# Notebook: redesigning a minibinder against RsbRA

The target is the RsbT co-antagonist protein RsbRA, part of the bacterial stress-sensing complex called the stressosome. The binder is a 91-residue helical minibinder.

Target sequence: MSNTNENAKIIKNRETILEKWLLELNSHKLIGSGVFQEREVEEMGRKIFNAFLTMLKLNDEINWGSNDLVEIGQIVAEFSKKMATRGQTPTVATNFIYSLKSIVFESLQDYYSDSQELLNKEIIRISDVLDKIGLRSFDYFVQEREEIIKVQQEDMMELSTPVIKIWDGILAVPLIGTLDSKRTQLIMEKLLEMIVNTSSKVAIVDITGVGTVDTLVANHLIKTATATKLIGAEIIITGISPVIAQTIVHLGVDLSGMITRAIMEDGIKLAMEMCSYKVVKAINNI

Starting design: MSPEDVVRIVRGIMAYIFWASNPTENLSFVRRFIRRLERALGPDDPLIKELKAALRDLAAEGPTDPEEIERARRRYLRRFERILERYERSQ

In silico complex, binder last:
Amino acid sequence: MSNTNENAKIIKNRETILEKWLLELNSHKLIGSGVFQEREVEEMGRKIFNAFLTMLKLNDEINWGSNDLVEIGQIVAEFSKKMATRGQTPTVATNFIYSLKSIVFESLQDYYSDSQELLNKEIIRISDVLDKIGLRSFDYFVQEREEIIKVQQEDMMELSTPVIKIWDGILAVPLIGTLDSKRTQLIMEKLLEMIVNTSSKVAIVDITGVGTVDTLVANHLIKTATATKLIGAEIIITGISPVIAQTIVHLGVDLSGMITRAIMEDGIKLAMEMCSYKVVKAINNI
Amino acid sequence: MSPEDVVRIVRGIMAYIFWASNPTENLSFVRRFIRRLERALGPDDPLIKELKAALRDLAAEGPTDPEEIERARRRYLRRFERILERYERSQ
């Protein structure tokens, strides 16, 4: 069998190829000046180049889950993470890797000048390896961006889901923004903990700041009201706009078992009555 | 911790199981409530043993089918209700 997968000429000349590539990378055509230090670009390039050389030695199907590729996968993941955290696009990250193609192809023309058949085979093989590294980097980049967004969304949900004790026995939950299933779960958990911790009898959930309500959100509100009754508390829903009320009617959702009021002020008045408080203006009180 | 506080905490667990989309997942809330009871009552209290066993069995479920999820919900709501009833009778 001929040794068609041996890459001795690229490996033998690897320092020349790497030097050319690092000069191209540091030319600032792919990555704007000031994003990375020159040493950082060099480090990323050397690691990607070593991963490329290692993958060229593999004759078999590339399986990113295999033990043989764990270290290479980590190099590609680290690269993608650095690019993502510095605000680069997936296009810039992928083009970083693909910029090696032209450097290597120029060198191949010299190394295989005596056989067009071998040159063609090596171009195809090298292009395949670099495409796989680039696609894997793109996948890691997307995963890193999704994780960053997820953490930021979780932080925003914590800040935007306050459960506030407004009076003895009375909680308020002002909601602002989109109400999805993760946020609804956080609200319910916080609400249950606060009802238990404060022995509250009433919680006011205000949806004035919620832009849209679908069937899922409406049913979650009904389930929340039902669930709080199990621990001896009532929920008053406030801030149902005319648009939201119309949406609920069109969805066919039955709110007859729920206590609702148009605005937070009316919810507070009812909550005070339910807790046996009487609120009066101080006209002649001294 | 008063018996009324214990009842409220167990009912909080039941409220979460009722409310959750899949009560076999995301059980950190239930674990926190059981740990609170354990700190107050001790790990050898019959209530704590029953609650931990129920949590262990609930966590071992794994249905993704909506009908199986609802059957598990009903089964565990009944189980926690019976645990609470036994506690209340012992008080």
């Amino acid at each position: 069998m001929s040794n068609t997968n041996e890459n001795a000429k690229i490996i033998k000349n690897r320092e020349t190829i790497l030097e050319k590539w690092l000069l191209e990378l540091n030319s600032h055509k792919l990555i704007g000046s000031g994003v990375f230090q020159e040493r950082e670009v060099e480090e990323m390039g050397r690691k990607i180049f070593n991963a490329f050389l290692t993958m060229l030695k593999l004759n078999d199907e590339i399986n990113w889950g295999s033990n043989d590729l764990v270290e290479i996968g980590q190099i590609v993941a680290e690269f993608s993470k650095k690019m993502a955290t510095r605000g680069q696009t997936p296009t810039v990250a992928t083009n970083f890797i693909y910029s090696l193609k032209s450097i290597v192809f120029e060198s191949l023309q010299d190394y295989y000048s005596d056989s067009q058949e071998l040159l063609n085979k090596e171009i195809i093989r090298i292009s395949d390896v670099l495409d796989k590294i680039g696609l894997r980097s793109f996948d890691y980049f997307v995963q890193e961006r999704e994780e960053i967004i997820k953490v930021q969304q979780e932080d925003m949900m914590e800040l935007s889901t306050p459960v506030i004790k407004i009076w003895d026995g009375i909680l308020a939950v002002p909601l602002i923004g989109t109400l999805d299933s993760k946020r609804t779960q956080l609200i319910m958990e916080k609400l249950l903990e606060m009802i238990v911790n404060t022995s509250s009898k009433v919680a006011i959930v205000d949806i004035t700041g919620v832009g849209t309500v679908d069937t899922l959100v409406a049913n979650h509100l009904i389930k929340t009201a039902t669930a709080t009754k199990l621990i001896g508390a009532e929920i008053i829903i406030t801030g149902i706009s005319p648009v939201i009320a119309q949406t609920i009617v069109h969805l066919g959702v039955d709110l007859s078992g729920m206590i609702t009021r148009a605005i937070m002020e009316d919810g507070i008045k009812l909550a005070m009555e339910m807790c046996s408080y009487k609120v009066v203006k101080a006209i002649n009180n001294i | 911790m008063s018996p009324e506080d214990v009842v409220r905490i167990v009912r909080g667990i039941m409220a979460y199981i009722f409310w959750a989309s899949n009560p076999t997942e995301n059980l950190s809330f239930v674990r926190r409530f059981i740990r609170r009871l354990e700190r107050a009552l001790g790990p050898d209290d019959p209530l704590i043993k029953e609650l931990k066993a129920a949590l262990r069995d609930l966590a071992a479920e794994g249905p993704t089918d909506p009908e199986e999820i609802e059957r598990a919900r009903r089964r565990y709501l009944r189980r926690f209700e019976r645990i609470l009833e036994r506690y209340e009778r012992s008080q």

All structures and outcomes below are computed from modelled interfaces; none is measured in the laboratory.

The target's site is mostly helical. One stretch runs from Thr184 to Asn197, another from His220 to Ile231, with Lys150 and Glu154 nearby and Ser199 in a loop. It mixes greasy residues (Met188, Leu192, Val196, Ala227, Leu230, Ile231) with acids (Glu189, Glu193) and a base (Lys223).

The binder meets it mainly with its first two helices. On helix 1, Arg11 and Ala15 lie against the target's Leu230, with Arg11 also on Ile231 and Ala15 on Leu192 and Ala227. Tyr16 hydrogen-bonds to Gln185, Phe18 covers Lys223 to Leu230, and Trp19 spans Thr184 to Thr224. On helix 2, Phe29 and Phe33 rest on the Glu189 to Val196 stretch, Arg32 forms a salt bridge with Glu193, and Arg36 hydrogen-bonds to Asn197.

## 1. Mutant at Trp19, Leu27 and Gly62

The substitutions are tryptophan 19 to tyrosine, leucine 27 to arginine and glycine 62 to valine. This mutant is predicted to bind about as well as the starting design, which stays the working design. Binder Trp19 contacts the target's Thr184, Gln185, Met188, Lys223 and Thr224. Tyr19 keeps all of these and adds Ala227, while its hydrogen bond moves from Thr224 to Thr184. Positions 27 and 62 have no steady target contact before or after. Tyrosine is still a large aromatic with a polar group, which may be why little changes.

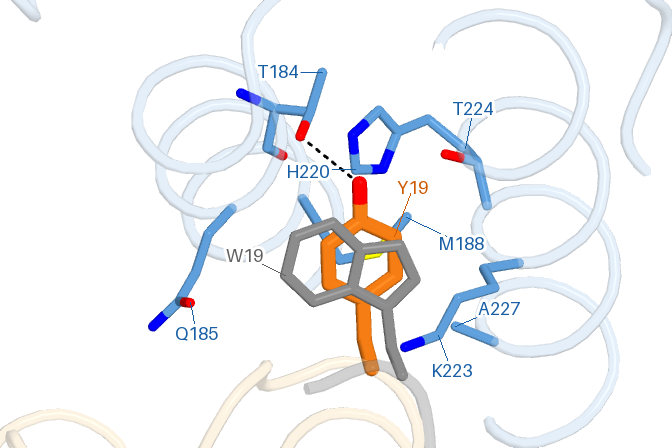
Close-up of tryptophan 19 to tyrosine, old side chain gray and new one orange, with the target's Thr184, Gln185, Met188, His220, Lys223, Thr224 and Ala227 in blue. Only one of the repeated predictions is pictured each time, with dashes for its possible hydrogen bonds; the text counts only contacts that most of the models share.

## 2. Mutant at Trp19 and Ala60

Tryptophan 19 to tyrosine returns, now with alanine 60 to leucine. The mutant is predicted to bind far worse, and the working design stands. The whole binder shifts on the target. Leu60, on helix 3, now lies against the target's Arg136, Asp139 and Tyr140, where Ala60 had no steady contact. Tyr19 hydrogen-bonds to His220, but Arg11 loses Leu230 and Ile231. The bulkier Leu60 may favor the shifted placement, though the pair of substitutions leaves this unproven.

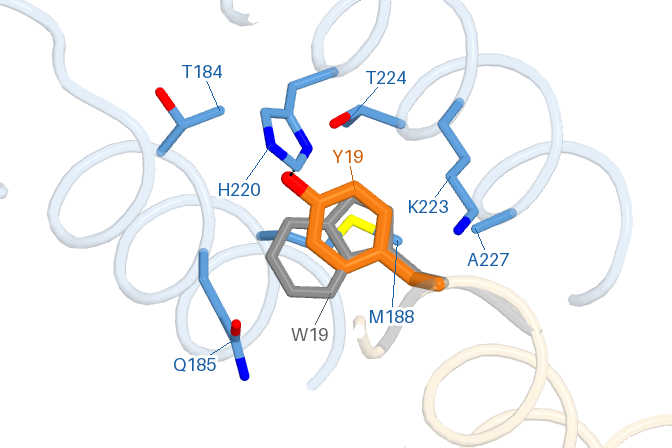
Close-up of tryptophan 19 to tyrosine, the old binder laid onto the new pose, with the target's Thr184, Gln185, Met188, His220, Lys223, Thr224 and Ala227.

## 3. Mutant at Ala15 and Phe18

Here alanine 15 becomes leucine and phenylalanine 18 becomes methionine. Binding is predicted to be far worse, so the working design is unchanged. The model finds no placement it can trust, so there are no new contacts to read. In the working design, Ala15 sits against the target's Leu192, Ala227 and Leu230, and Phe18 covers Lys223, Thr226, Ala227 and Leu230. Extra bulk at 15 may not fit, but the loss cannot be assigned to either substitution.

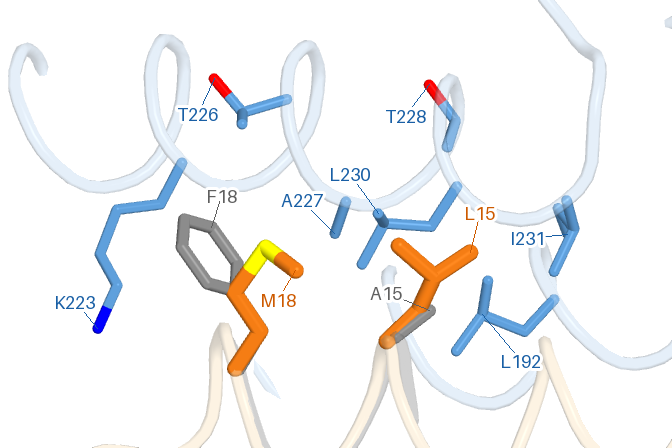
Close-up of alanine 15 to leucine and phenylalanine 18 to methionine, the mutant laid onto the earlier design's pose, with the target's Leu192, Lys223, Thr226, Ala227, Thr228, Leu230 and Ile231.

## 4. Mutant at Ala20

The single substitution is alanine 20 to tyrosine, in the loop after helix 1. It is predicted to bind worse, and the working design is kept. Ala20 only grazes the target's Lys223; Tyr20 only grazes Glu189. Nearby, Ala15 trades Leu192 and Leu230 for Ile231, and Tyr16 loses its hydrogen bond to Gln185. A large side chain that gains so little contact may simply disturb its neighbors.

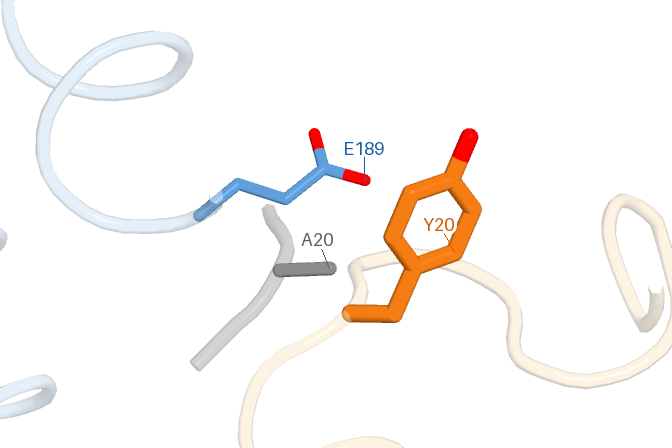
Close-up of alanine 20 to tyrosine, with the target's Glu189.

## 5. Mutant at Arg11 and Phe18

Arginine 11 to alanine is combined with phenylalanine 18 to tryptophan. The prediction is far worse binding, and the working design remains. Ala11 has only marginal contact with the target's Leu230 and Ile231, which Arg11 covers well. Trp18 keeps Lys223 and Thr226 but gives up Ala227, Leu230 and the hydrogen bond from its own backbone to Lys223. Both changes cost contact with the greasy end of the site, a plausible reason for the drop, but their shares are unknown.

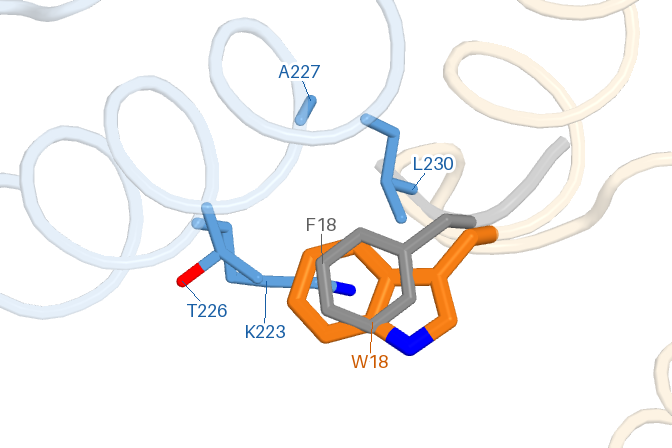
Close-up of phenylalanine 18 to tryptophan, with the target's Lys223, Thr226, Ala227 and Leu230.

## 6. Mutant at Phe18 and Phe33

Phenylalanine 18 goes to methionine and phenylalanine 33 to glutamine. This mutant, too, is predicted to bind far worse; the working design holds. Met18 still reaches the target's Thr226, Ala227 and Leu230 but loses Lys223, including the backbone hydrogen bond. Gln33 gives up Glu193 and only grazes Val196, both of which Phe33 contacts firmly. Polar glutamine is probably a poor partner for Val196, yet the two effects are not separated.

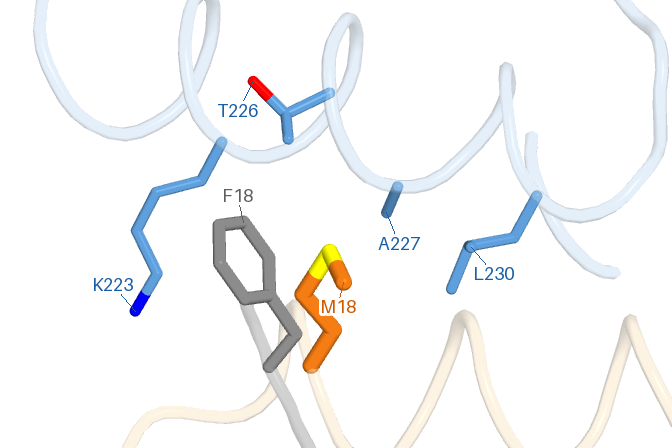
Close-up of phenylalanine 18 to methionine, with the target's Lys223, Thr226, Ala227 and Leu230.

## 7. Mutant at Arg11, Tyr16 and Phe33

Three substitutions come together: arginine 11 to tyrosine, tyrosine 16 to lysine and phenylalanine 33 to leucine. Binding is predicted to be far worse, leaving the working design in place. No reliable placement emerges, so the new side chains cannot be read. What is put at risk is clear: Arg11 on the target's Leu230 and Ile231, Tyr16 on Gln185 and Glu189, and Phe33 on Glu193 and Val196. Which change matters most remains open.

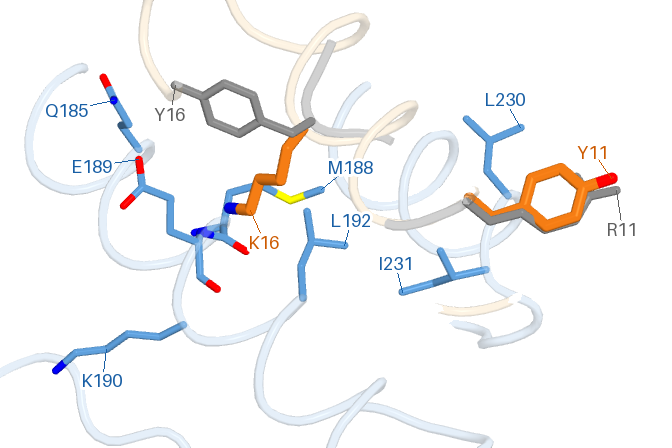
Close-up of tyrosine 16 to lysine and arginine 11 to tyrosine, the mutant laid onto the earlier design's pose, with the target's Gln185, Met188, Glu189, Lys190, Leu192, Leu230 and Ile231.

## 8. Mutant at Phe29

Phenylalanine 29 to arginine is made alone. Predicted binding is roughly level with the working design, which is not replaced. Phe29 lies on the target's Glu189, Leu192 and Glu193. Arg29 drops Leu192 but forms salt bridges with both glutamates. Gaining opposite-charge pairs while losing a greasy contact may roughly balance out.

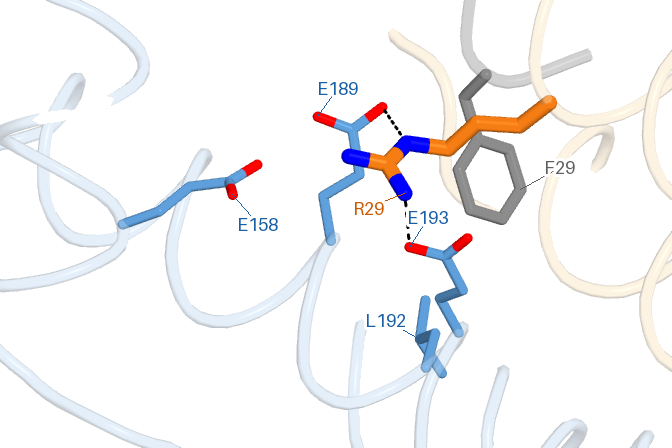
Close-up of phenylalanine 29 to arginine, with the target's Glu158, Glu189, Leu192 and Glu193.

## 9. Mutant at Phe18, Ser21 and Phe29

Phenylalanine 18 to tyrosine, serine 21 to proline and phenylalanine 29 to tyrosine are made together. This mutant is predicted to bind better and becomes the working design. Tyr18 keeps the contacts with the target's Lys223, Thr226, Ala227 and Leu230, though not the backbone hydrogen bond to Lys223. Pro21 settles against Gln185, where Ser21 only grazed His220. Tyr29 holds Leu192 and Glu193 but leaves Glu189. Both tyrosines preserve an aromatic ring, which may help them keep most contacts; the source of the gain cannot be singled out.

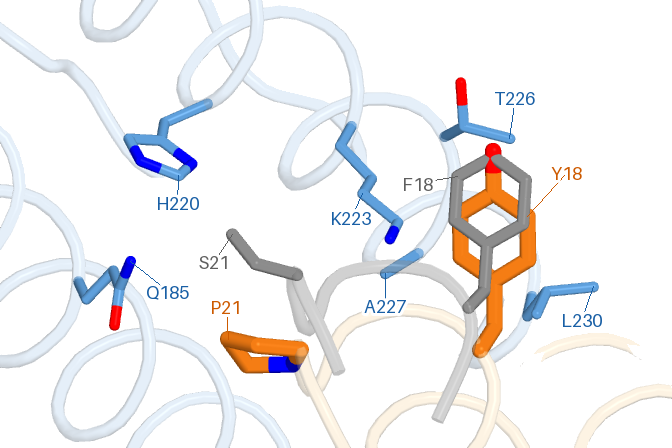
Close-up of phenylalanine 18 to tyrosine and serine 21 to proline, with the target's Gln185, His220, Lys223, Thr226, Ala227 and Leu230.

## 10. Mutant at Met14 and Arg73

Methionine 14 to leucine joins arginine 73 to leucine. The mutant is predicted to bind worse than the new working design, which is retained. Residue 14 grazes the target's Leu230 either way. Arg73 sits near Lys223, a like charge, and Leu73 removes that clash without making a contact of its own. Relieving repulsion should help, so the contacts do not explain this result.

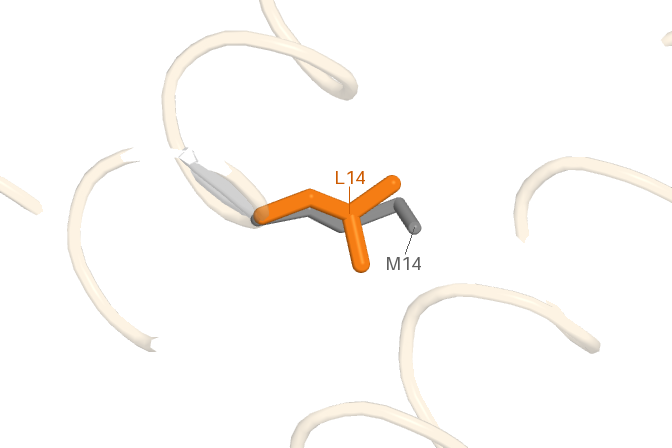
Close-up of methionine 14 to leucine, with no target residue close enough to be drawn.

## 11. Mutant at Ala15, Trp19 and Arg36

The substitutions are alanine 15 to arginine, tryptophan 19 to tyrosine and arginine 36 to threonine. Far worse binding is predicted, and the working design carries on. Again the model gives no dependable placement. Before the change, Ala15 touches the target's Ala227, Leu230 and Ile231, Trp19 bonds to Thr224, and Arg36 bonds to Asn197. A long, charged side chain at 15 would suit those greasy neighbors badly, but this combination cannot isolate it.

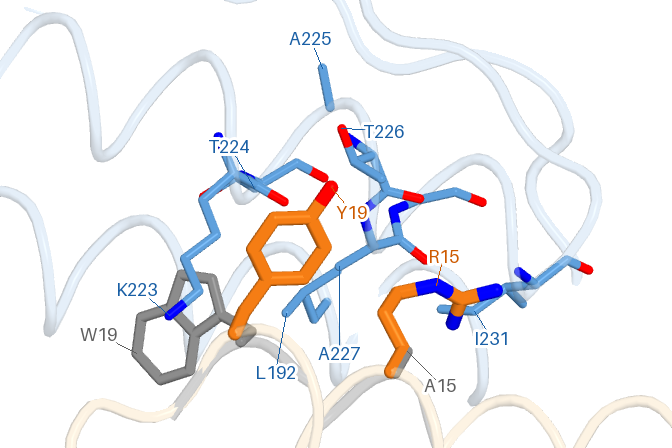
Close-up of tryptophan 19 to tyrosine and alanine 15 to arginine, the mutant laid onto the earlier design's pose, with the target's Leu192, Lys223, Thr224, Ala225, Thr226, Ala227, Thr228 and Ile231.

## 12. Mutant at Trp19 and Ser28

Tryptophan 19 to tyrosine is paired with serine 28 to histidine. It is predicted to bind better and becomes the working design. Tyr19 keeps every target residue that Trp19 contacts, adds His220, and exchanges the hydrogen bond to Thr224 for one to His220. Its backbone bond to Lys223 persists. His28 only grazes Glu154, where Ser28 had no steady contact. Tyrosine's mix of ring and polar group plausibly suits this mixed patch, but the contacts do not show which substitution brings the gain.

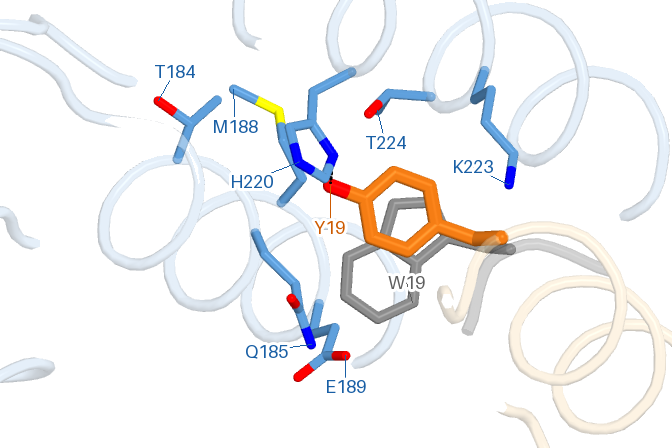
Close-up of tryptophan 19 to tyrosine, with the target's Thr184, Gln185, Met188, Glu189, His220, Lys223 and Thr224.

## 13. Mutant at Tyr16

Tyrosine 16 to phenylalanine is the only substitution. Binding is predicted to be better, and this mutant becomes the working design. Tyr16 had already lost its hydrogen bond to the target's Gln185 in the working design and touched only Glu189. Phe16 contacts Glu189, Leu192 and Glu193. A purely nonpolar ring probably sits more comfortably beside Leu192, and here the gain belongs to this one change.

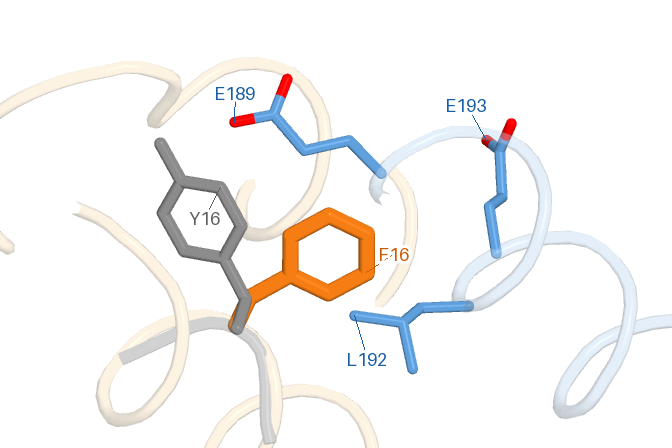
Close-up of tyrosine 16 to phenylalanine, with the target's Glu189, Leu192 and Glu193.

## 14. Mutant at Ala15

Alanine 15 to arginine is now tested by itself. It is predicted to bind far worse, so the working design stays. Ala15 contacts the target's Ala227 and Ile231; with Arg15, no trustworthy placement is found. The likely reason is that a large, charged side chain has no suitable partner in this small, greasy spot.

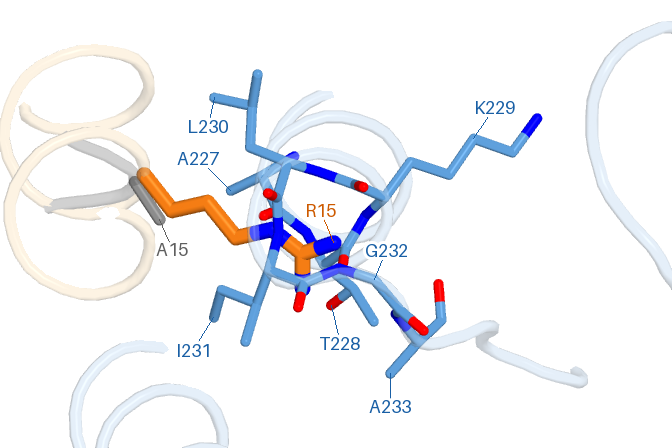
Close-up of alanine 15 to arginine, the mutant laid onto the earlier design's pose, with the target's Ala227, Thr228, Lys229, Leu230, Ile231, Gly232 and Ala233.

## Best design

The best design is mutant 13, which is predicted to bind far better than the starting design. It carries Phe16, Tyr18, Tyr19, Pro21, His28 and Tyr29.

Final design: MSPEDVVRIVRGIMAFIYYAPNPTENLHYVRRFIRRLERALGPDDPLIKELKAALRDLAAEGPTDPEEIERARRRYLRRFERILERYERSQ

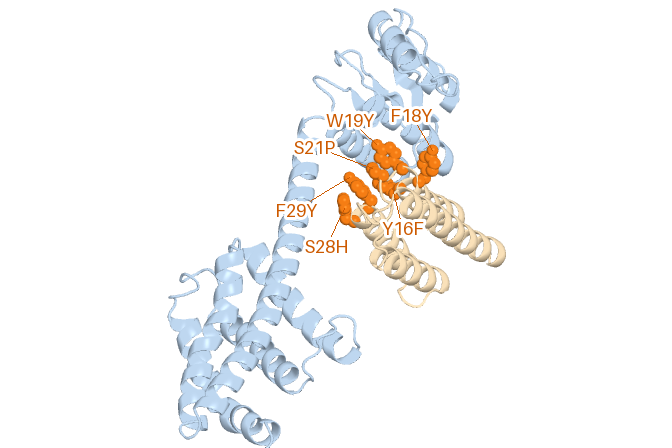
The whole final complex, target pale blue and binder pale orange, with the side chains that differ from the start as orange spheres.

## What this target wants from a binder

The predictions favor a first helix that lays a small residue and several aromatics across the target's two helices. Position 15 carries the firmest warning: keep alanine against Ala227 and Ile231, since arginine alone is predicted to ruin binding, and leucine fails in company. At 16, phenylalanine beats tyrosine in a clean comparison.

Position 18 appears to want phenylalanine or tyrosine over Lys223 to Leu230; methionine and tryptophan appear only in poor combinations. Position 19 accepts tryptophan or tyrosine, but tyrosine's result depends on what accompanies it. Position 29 is tolerant: arginine roughly matches phenylalanine by pairing with Glu189 and Glu193, and tyrosine belongs to a better combination.

Keeping Arg11, Phe33 and Arg36 seems prudent, although their replacements were never tested alone. Arg32, with its salt bridge to Glu193, was not varied. Avoid tyrosine at 20, and treat leucine at 60 with suspicion, because it accompanies a shifted pose.